Designing a minibinder against the hydrogenase maturation peptidase HycI

The site on Rouxiella aceris HycI poses a problem of mixed chemistry. It consists mostly of loops, where aromatic and aliphatic side chains lie among glycines and polar groups. A binder has to cover the greasy surfaces without burying polar atoms that then have no partner.

Target sequence: MTGNRPQADQVLLCVGNCLMGDDGAGPRLAEICLQQPLAHWTVIDGGVSPENDIYAIREHRPRRLVIVDATDMGLAPGELRIVDEKDIAEMFFVTTHSMPLTFLMQQLEDDIDEITFIGIQPEVVAFYYPMSEAVEQAIHQLYALLAADDIARCIAPYLPNIQPTGVCDE

Starting binder, 86 residues: MSEREREEAEERYEESKRLMQELLEALQEELEEERRRYPPGSPRRESIEESLAAIRAARANPDDLENSIEVYDRAERNYKRLERAR

Folding the sequences together gives this model.
Amino acid sequence: MTGNRPQADQVLLCVGNCLMGDDGAGPRLAEICLQQPLAHWTVIDGGVSPENDIYAIREHRPRRLVIVDATDMGLAPGELRIVDEKDIAEMFFVTTHSMPLTFLMQQLEDDIDEITFIGIQPEVVAFYYPMSEAVEQAIHQLYALLAADDIARCIAPYLPNIQPTGVCDE
Amino acid sequence: MSEREREEAEERYEESKRLMQELLEALQEELEEERRRYPPGSPRRESIEESLAAIRAARANPDDLENSIEVYDRAERNYKRLERAR
């Protein structure tokens, strides 16, 4: 026990496929964090099979988990949104090779006080395509928000079937 | 979708399968070299052997591009972890 936390109490789980253009957004963020570590975050590059990181996340015992993935939300490329678990389940993004993200979140919700999913709107998801400028910029924006612990204040919630609201009220 | 758009999509898919095979082959070669660093039965060598088995299975089924991408991603991440731990 100390007056300061002995290690990061927050985990950032980055999800995506670096071979698939903008679907590499999560892994790209993890790469940036490897080069410029975030003081209060443990960063995990979960790739395309983040369910394999459940044990490691539990061992870290974080107070807060943030999950980042490229997510088609029908928005302009590079838009960031906090997506409620119920909306993820209704987005019809089911893979045949890996566990749905909702299952991952459900496996951890009894162990972690706060789980947040942030979607990044992709422009191009195609094998061996480069990441778009819009998504690259969004990743750097997200890094800055994580460093400042400002994601909840500055990232708007995703609102399905409704016109988009502003991104940051303040 | 026009006939030309369909033909272009098919060409990209076939090219993607070819590129995926090249990536798997290259990673297999790297893992085979890395394997030589560890004694038989060691946890690190067993981890490499598991990755190699998965890669060989994926290469034998090139039409399953999604599976090949998943196998590559997992094996490549494992390789990077081993490299960093040296």

At the start, the binder's first helix lays S16 against target F127, L19 against target F127 and Y128, and M20 against target L19 and F127. On its third helix, I69 meets target F127 and Y72 meets target L19. Binder E70 and D73 both rest on target V48, with E70 hydrogen-bonding to target S49 and D73 to the V48 backbone.

Every structure here, and every gain, loss or lack of change, is a computed estimate rather than a measurement. Each trial mutates the binder and is compared with the parent sequence, the best design up to that point.

Trial 1. What happens with L19→E + R84→Q? Prediction: The modelled interface deteriorates. Binder L19 lies against target F127 and Y128, while R84 only grazes target L34, and the variant has no reliable placement. A charge beside two aromatic rings is a plausible cause, though the mutations are not tested separately.

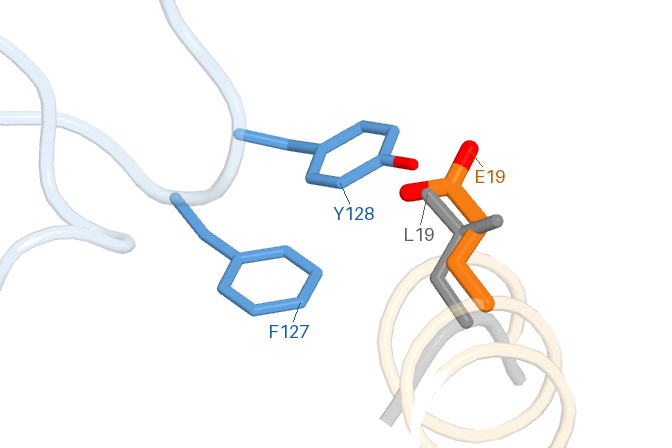
Binder L19→E beside target F127 and Y128, with the old side chain gray, the new one orange and target residues blue. Throughout, dashed lines are the polar contacts of just the one model drawn; only those that persist from model to model count as bonds in the text.

Trial 2. What is the effect of E83→A? Prediction: The modelled interface is essentially unchanged. Neither side chain at this third-helix position keeps a steady contact with the target. Elsewhere, binder R77 gains packing against target G46 and E70 loses its packing against target V48. The parent sequence stays.

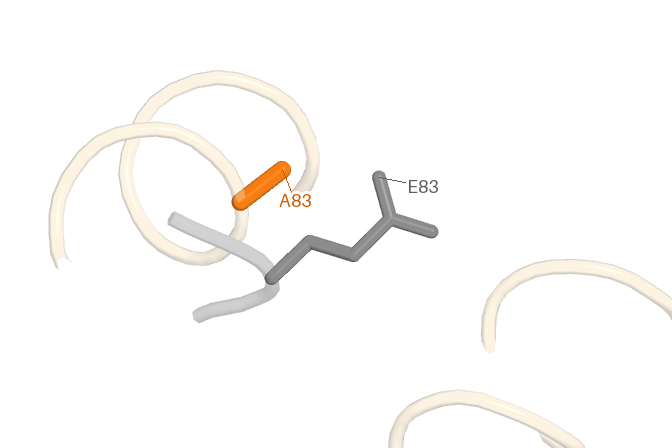
Binder E83→A, with no target residue near enough to draw.

Trial 3. How does D64→A + E70→P fare? Prediction: The modelled interface deteriorates. Binder D64 sits in a loop without steady target contact, whereas E70 engages target V48 and S49. No dependable complex emerges for the variant. Proline cannot reproduce the side-chain hydrogen bond and tends to distort helices, making it the likelier culprit.

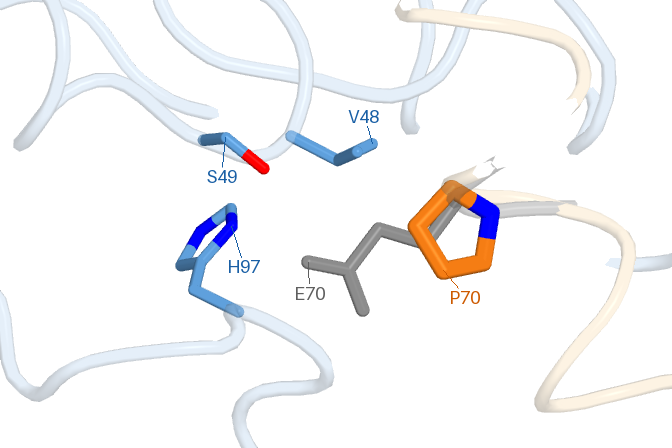
Binder E70→P with target V48, S49 and H97.

Trial 4. What follows from I69→V + R74→L? Prediction: This pair makes the modelled interface deteriorate. In the parent sequence, I69 presses on target F127 and R74 brushes target S49 and N52. The variant's position is uncertain. Valine may reach too little hydrophobic surface, or leucine may suit its polar neighbours poorly.

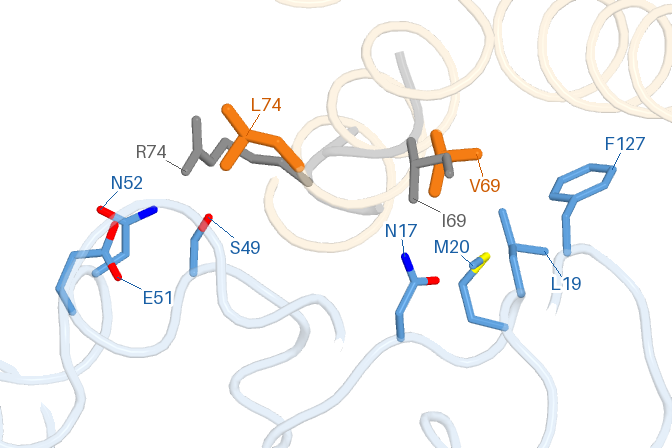
Binder I69→V + R74→L with target N17, L19, M20, S49, E51, N52 and F127.

Trial 5. What does D64→K + E70→D do? Prediction: The modelled interface deteriorates. The variant reverses a loop charge with no steady target partner, shortens the acid that meets target V48 and S49, and cannot be placed with confidence. Aspartate may fall short of S49, but both trials that replace E70 also replace D64, so the cause stays open.

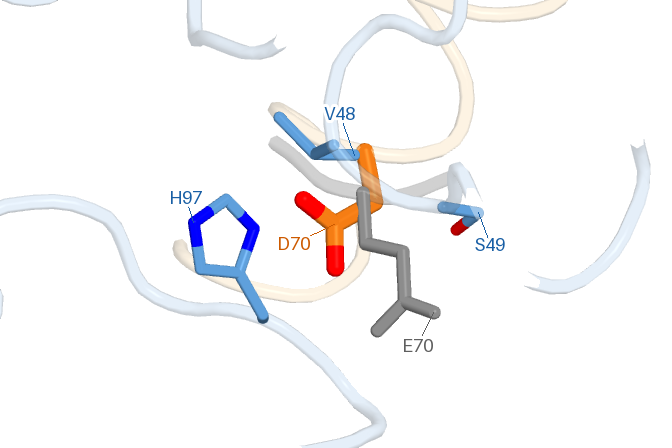
Binder E70→D with target V48, S49 and H97.

Trial 6. How does the design respond to E66→D + I69→L? Prediction: The modelled interface holds about level. Binder position 66 loses a faint touch on target H97. Leucine at 69 keeps the contact with target F127 and adds target L19, while binder M20 loses that same leucine, so the changes may offset each other. Neither mutation is kept.

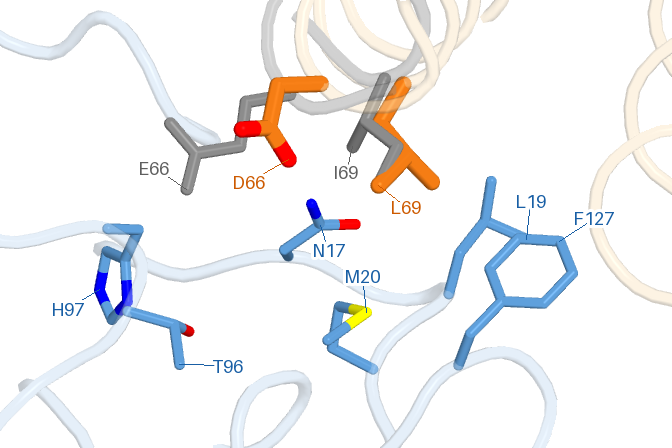
Binder E66→D + I69→L with target N17, L19, M20, T96, H97 and F127.

Trial 7. What happens with S16→A + Y72→F? Prediction: The modelled interface deteriorates. Binder S16 rests on target F127 and Y72 on target L19, and the variant finds no convincing pose. Each mutation removes a hydroxyl, but neither hydroxyl has a steady hydrogen bond to the target, so the contacts do not explain the loss.

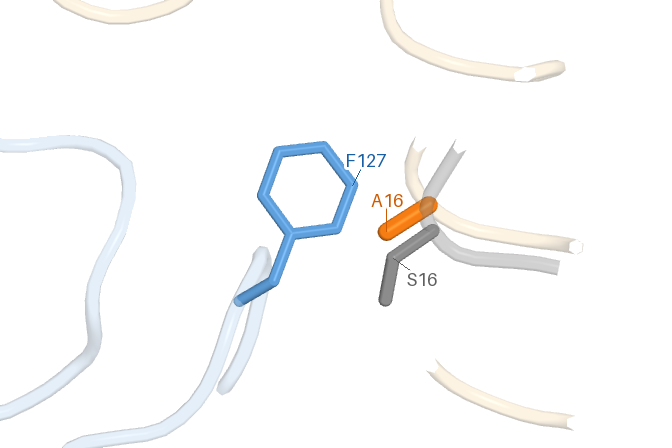
Binder S16→A with target F127.

Trial 8. What comes of L19→I + E66→M? Prediction: The modelled interface deteriorates here. Binder L19 covers target F127 and Y128, and E66 barely reaches target H97. The variant has no trustworthy pose. One mutation reshapes a hydrophobic contact and the other removes a charge, and this trial cannot apportion the effect.

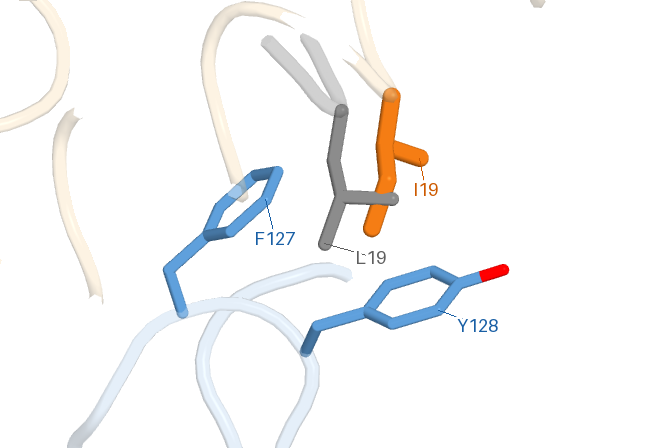
Binder L19→I, laid onto the parent's pose, with target F127 and Y128.

Trial 9. What is the effect of S16→E + L65→M? Prediction: The modelled interface improves. Glutamate at 16 still lies against target F127. Binder L65 has no steady target contact, but the longer, flexible methionine reaches F127 as well. Fuller enclosure of that ring could explain the gain, although neither mutation is isolated. Both enter the parent sequence.

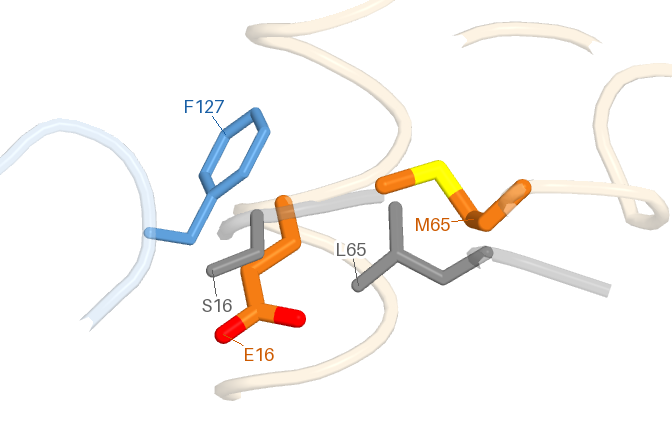
Binder S16→E + L65→M with target F127.

Trial 10. How does I69→M fare? Prediction: With this single mutation, the modelled interface improves. In the current parent sequence, I69 packs against target L19, whereas methionine spans target L19, M20 and F127. Its unbranched chain probably bends to fill the space between these hydrophobic side chains. M69 is carried forward.

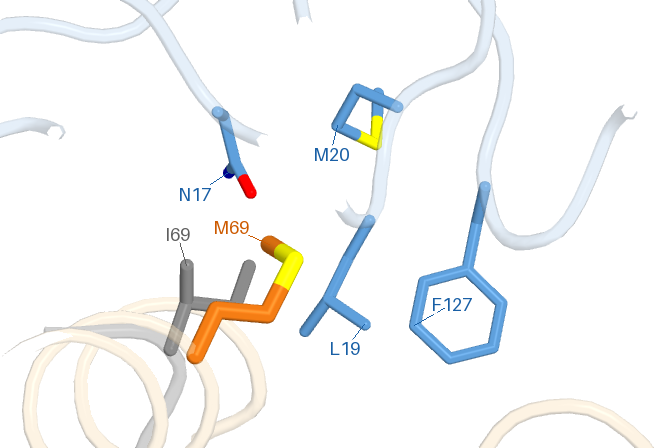
Binder I69→M with target N17, L19, M20 and F127.

Trial 11. What does E16→Q + R77→Y do? Prediction: The modelled interface deteriorates sharply. Binder E16 lies on target F127, and R77 now lies on target D45. The variant has no reliable placement. Trading a flexible cation beside an aspartate for a bulky ring may be costly, but the lost charge at 16 could also contribute.

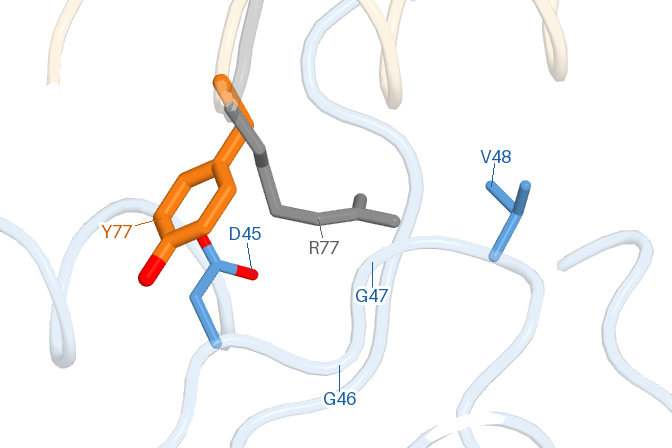
Binder R77→Y with target D45, G46, G47 and V48.

Trial 12. What follows from E16→D + L19→I? Prediction: The modelled interface improves. Aspartate keeps the contact with target F127. Binder L19 meets only F127 in this parent sequence, and isoleucine extends to target Y128, which may help. The same L19→I is part of the loss in trial 8, so its accompanying mutation or surroundings evidently matter. D16 and I19 are both kept.

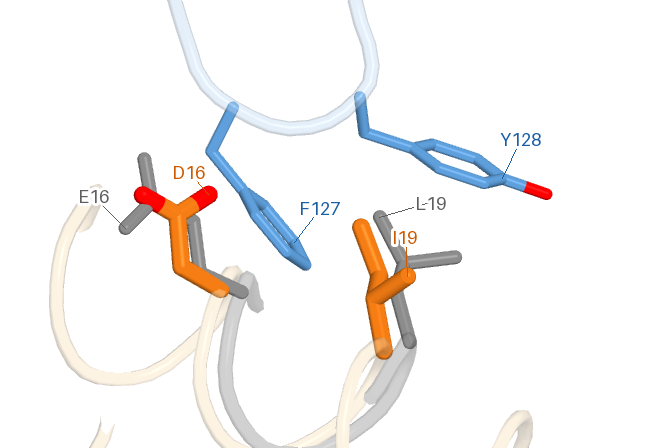
Binder E16→D + L19→I with target F127 and Y128.

Trial 13. What happens with M69→E? Prediction: The modelled interface deteriorates. Glutamate gains a hydrogen bond to target N17 and still touches target L19, but gives up target M20 and F127. The new bond apparently cannot repay the lost packing and the cost of drawing a charge out of water.

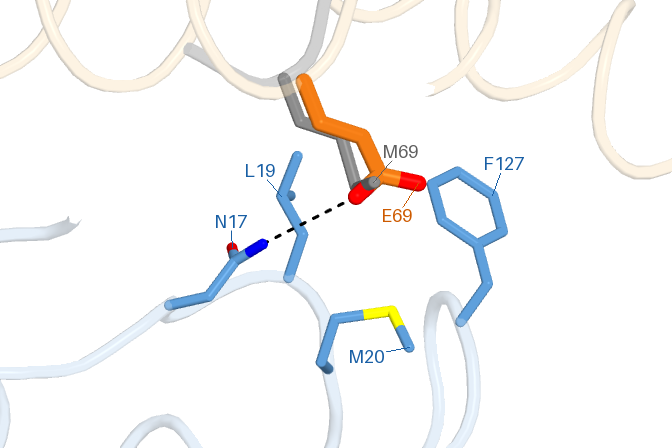
Binder M69→E with target N17, L19, M20 and F127.

Trial 14. How does the design respond to M65→Y + Y72→S? Prediction: There is a large deterioration in the modelled interface. Binder M65 contacts target F127 and Y72 contacts target L19, and the variant cannot be positioned reliably. A rigid ring at 65 may crowd F127, while a small serine at 72 may leave the target's leucine uncovered.

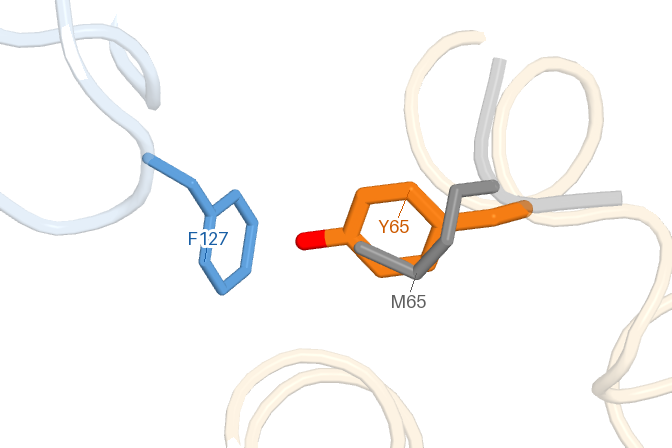
Binder M65→Y, laid onto the parent's pose, with target F127.

Trial 15. What is the effect of Y72→L? Prediction: The modelled interface deteriorates markedly. Leucine still packs against target L19, although binder M20 loses its contact with that residue. Hydrophobicity alone seems insufficient at 72, where tyrosine's flat ring may also support the neighbouring packing.

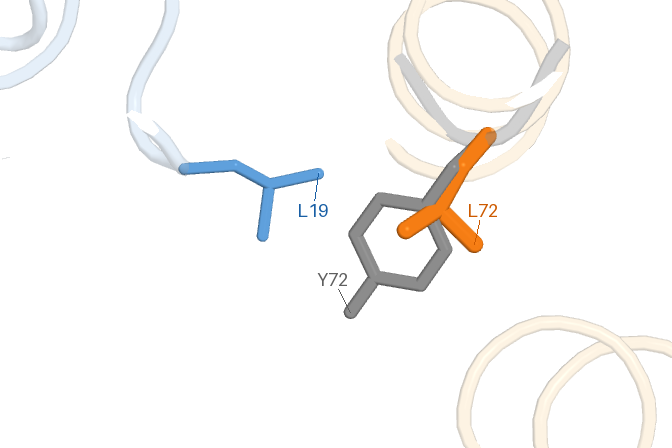
Binder Y72→L with target L19.

Trial 16. What comes of I19→V + Y72→H? Prediction: The modelled interface stays much the same. Valine preserves the contacts with target F127 and Y128, while histidine only skims target L19. That this weaker contact is tolerated suggests a flat ring with a polar group matters more at 72 than close contact alone. The parent sequence is retained.

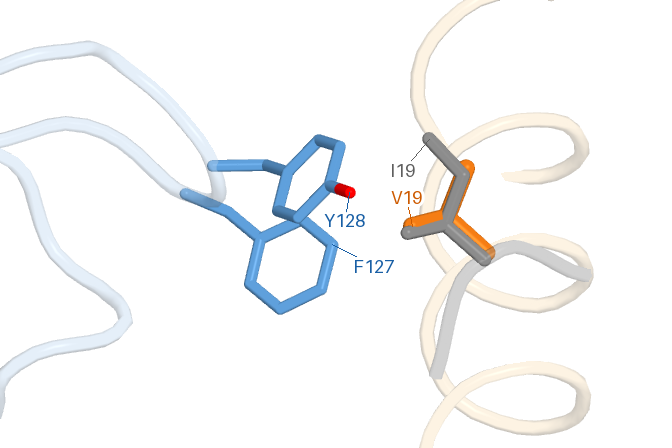
Binder I19→V with target F127 and Y128.

Trial 17. How does Y72→I fare? Prediction: The modelled interface deteriorates steeply. Tyrosine rests on target L19, whereas the isoleucine variant yields no dependable pose. As with leucine, a branched aliphatic side chain appears to be a poor substitute for the ring.

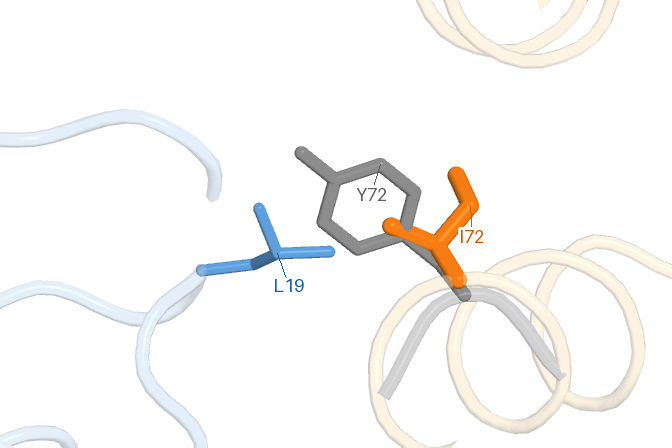
Binder Y72→I, laid onto the parent's pose, with target L19.

The best design is the one from trial 12, which carries S16→D + L19→I + L65→M + I69→M relative to the start. Its modelled interface is greatly improved and is predicted with confidence.

Final binder: MSEREREEAEERYEEDKRIMQELLEALQEELEEERRRYPPGSPRRESIEESLAAIRAARANPDDMENSMEVYDRAERNYKRLERAR

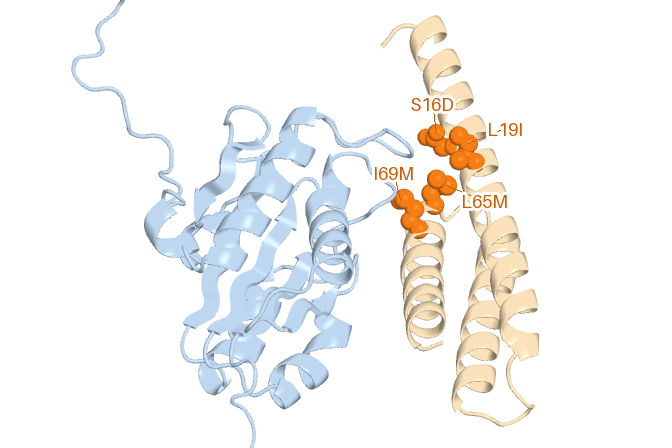
The whole final complex, with the target pale blue, the binder pale orange and side chains that differ from the start as orange spheres.

For this target, the predictions favor close packing around its F127, Y128, L19 and M20. Binder D16, I19, M20, M65 and M69 surround target F127, while I19 and L23 cover target Y128. Methionine at 69 has the clearest support, since it improves the modelled interface on its own. Methionine at 65, an acid at 16 and isoleucine at 19 are favored only as members of pairs, and valine at 19 is tolerated in one combination.

Over target L19, the predictions favor a ring with a polar group at binder position 72. Tyrosine is retained and histidine is tolerated alongside V19, whereas phenylalanine appears only in a losing pair. Along the rest of the third helix, the best design keeps E70 against target V48, D73 hydrogen-bonded to the V48 backbone, R77 against target D45 and R84 against target L34.

The clearest things to avoid, on these predictions, are leucine or isoleucine at 72 and glutamate at 69, even though it offers a hydrogen bond. Paired mutations give weaker grounds for caution about a charge at 19, tyrosine at 65 or 77, serine at 72, and proline or aspartate at 70.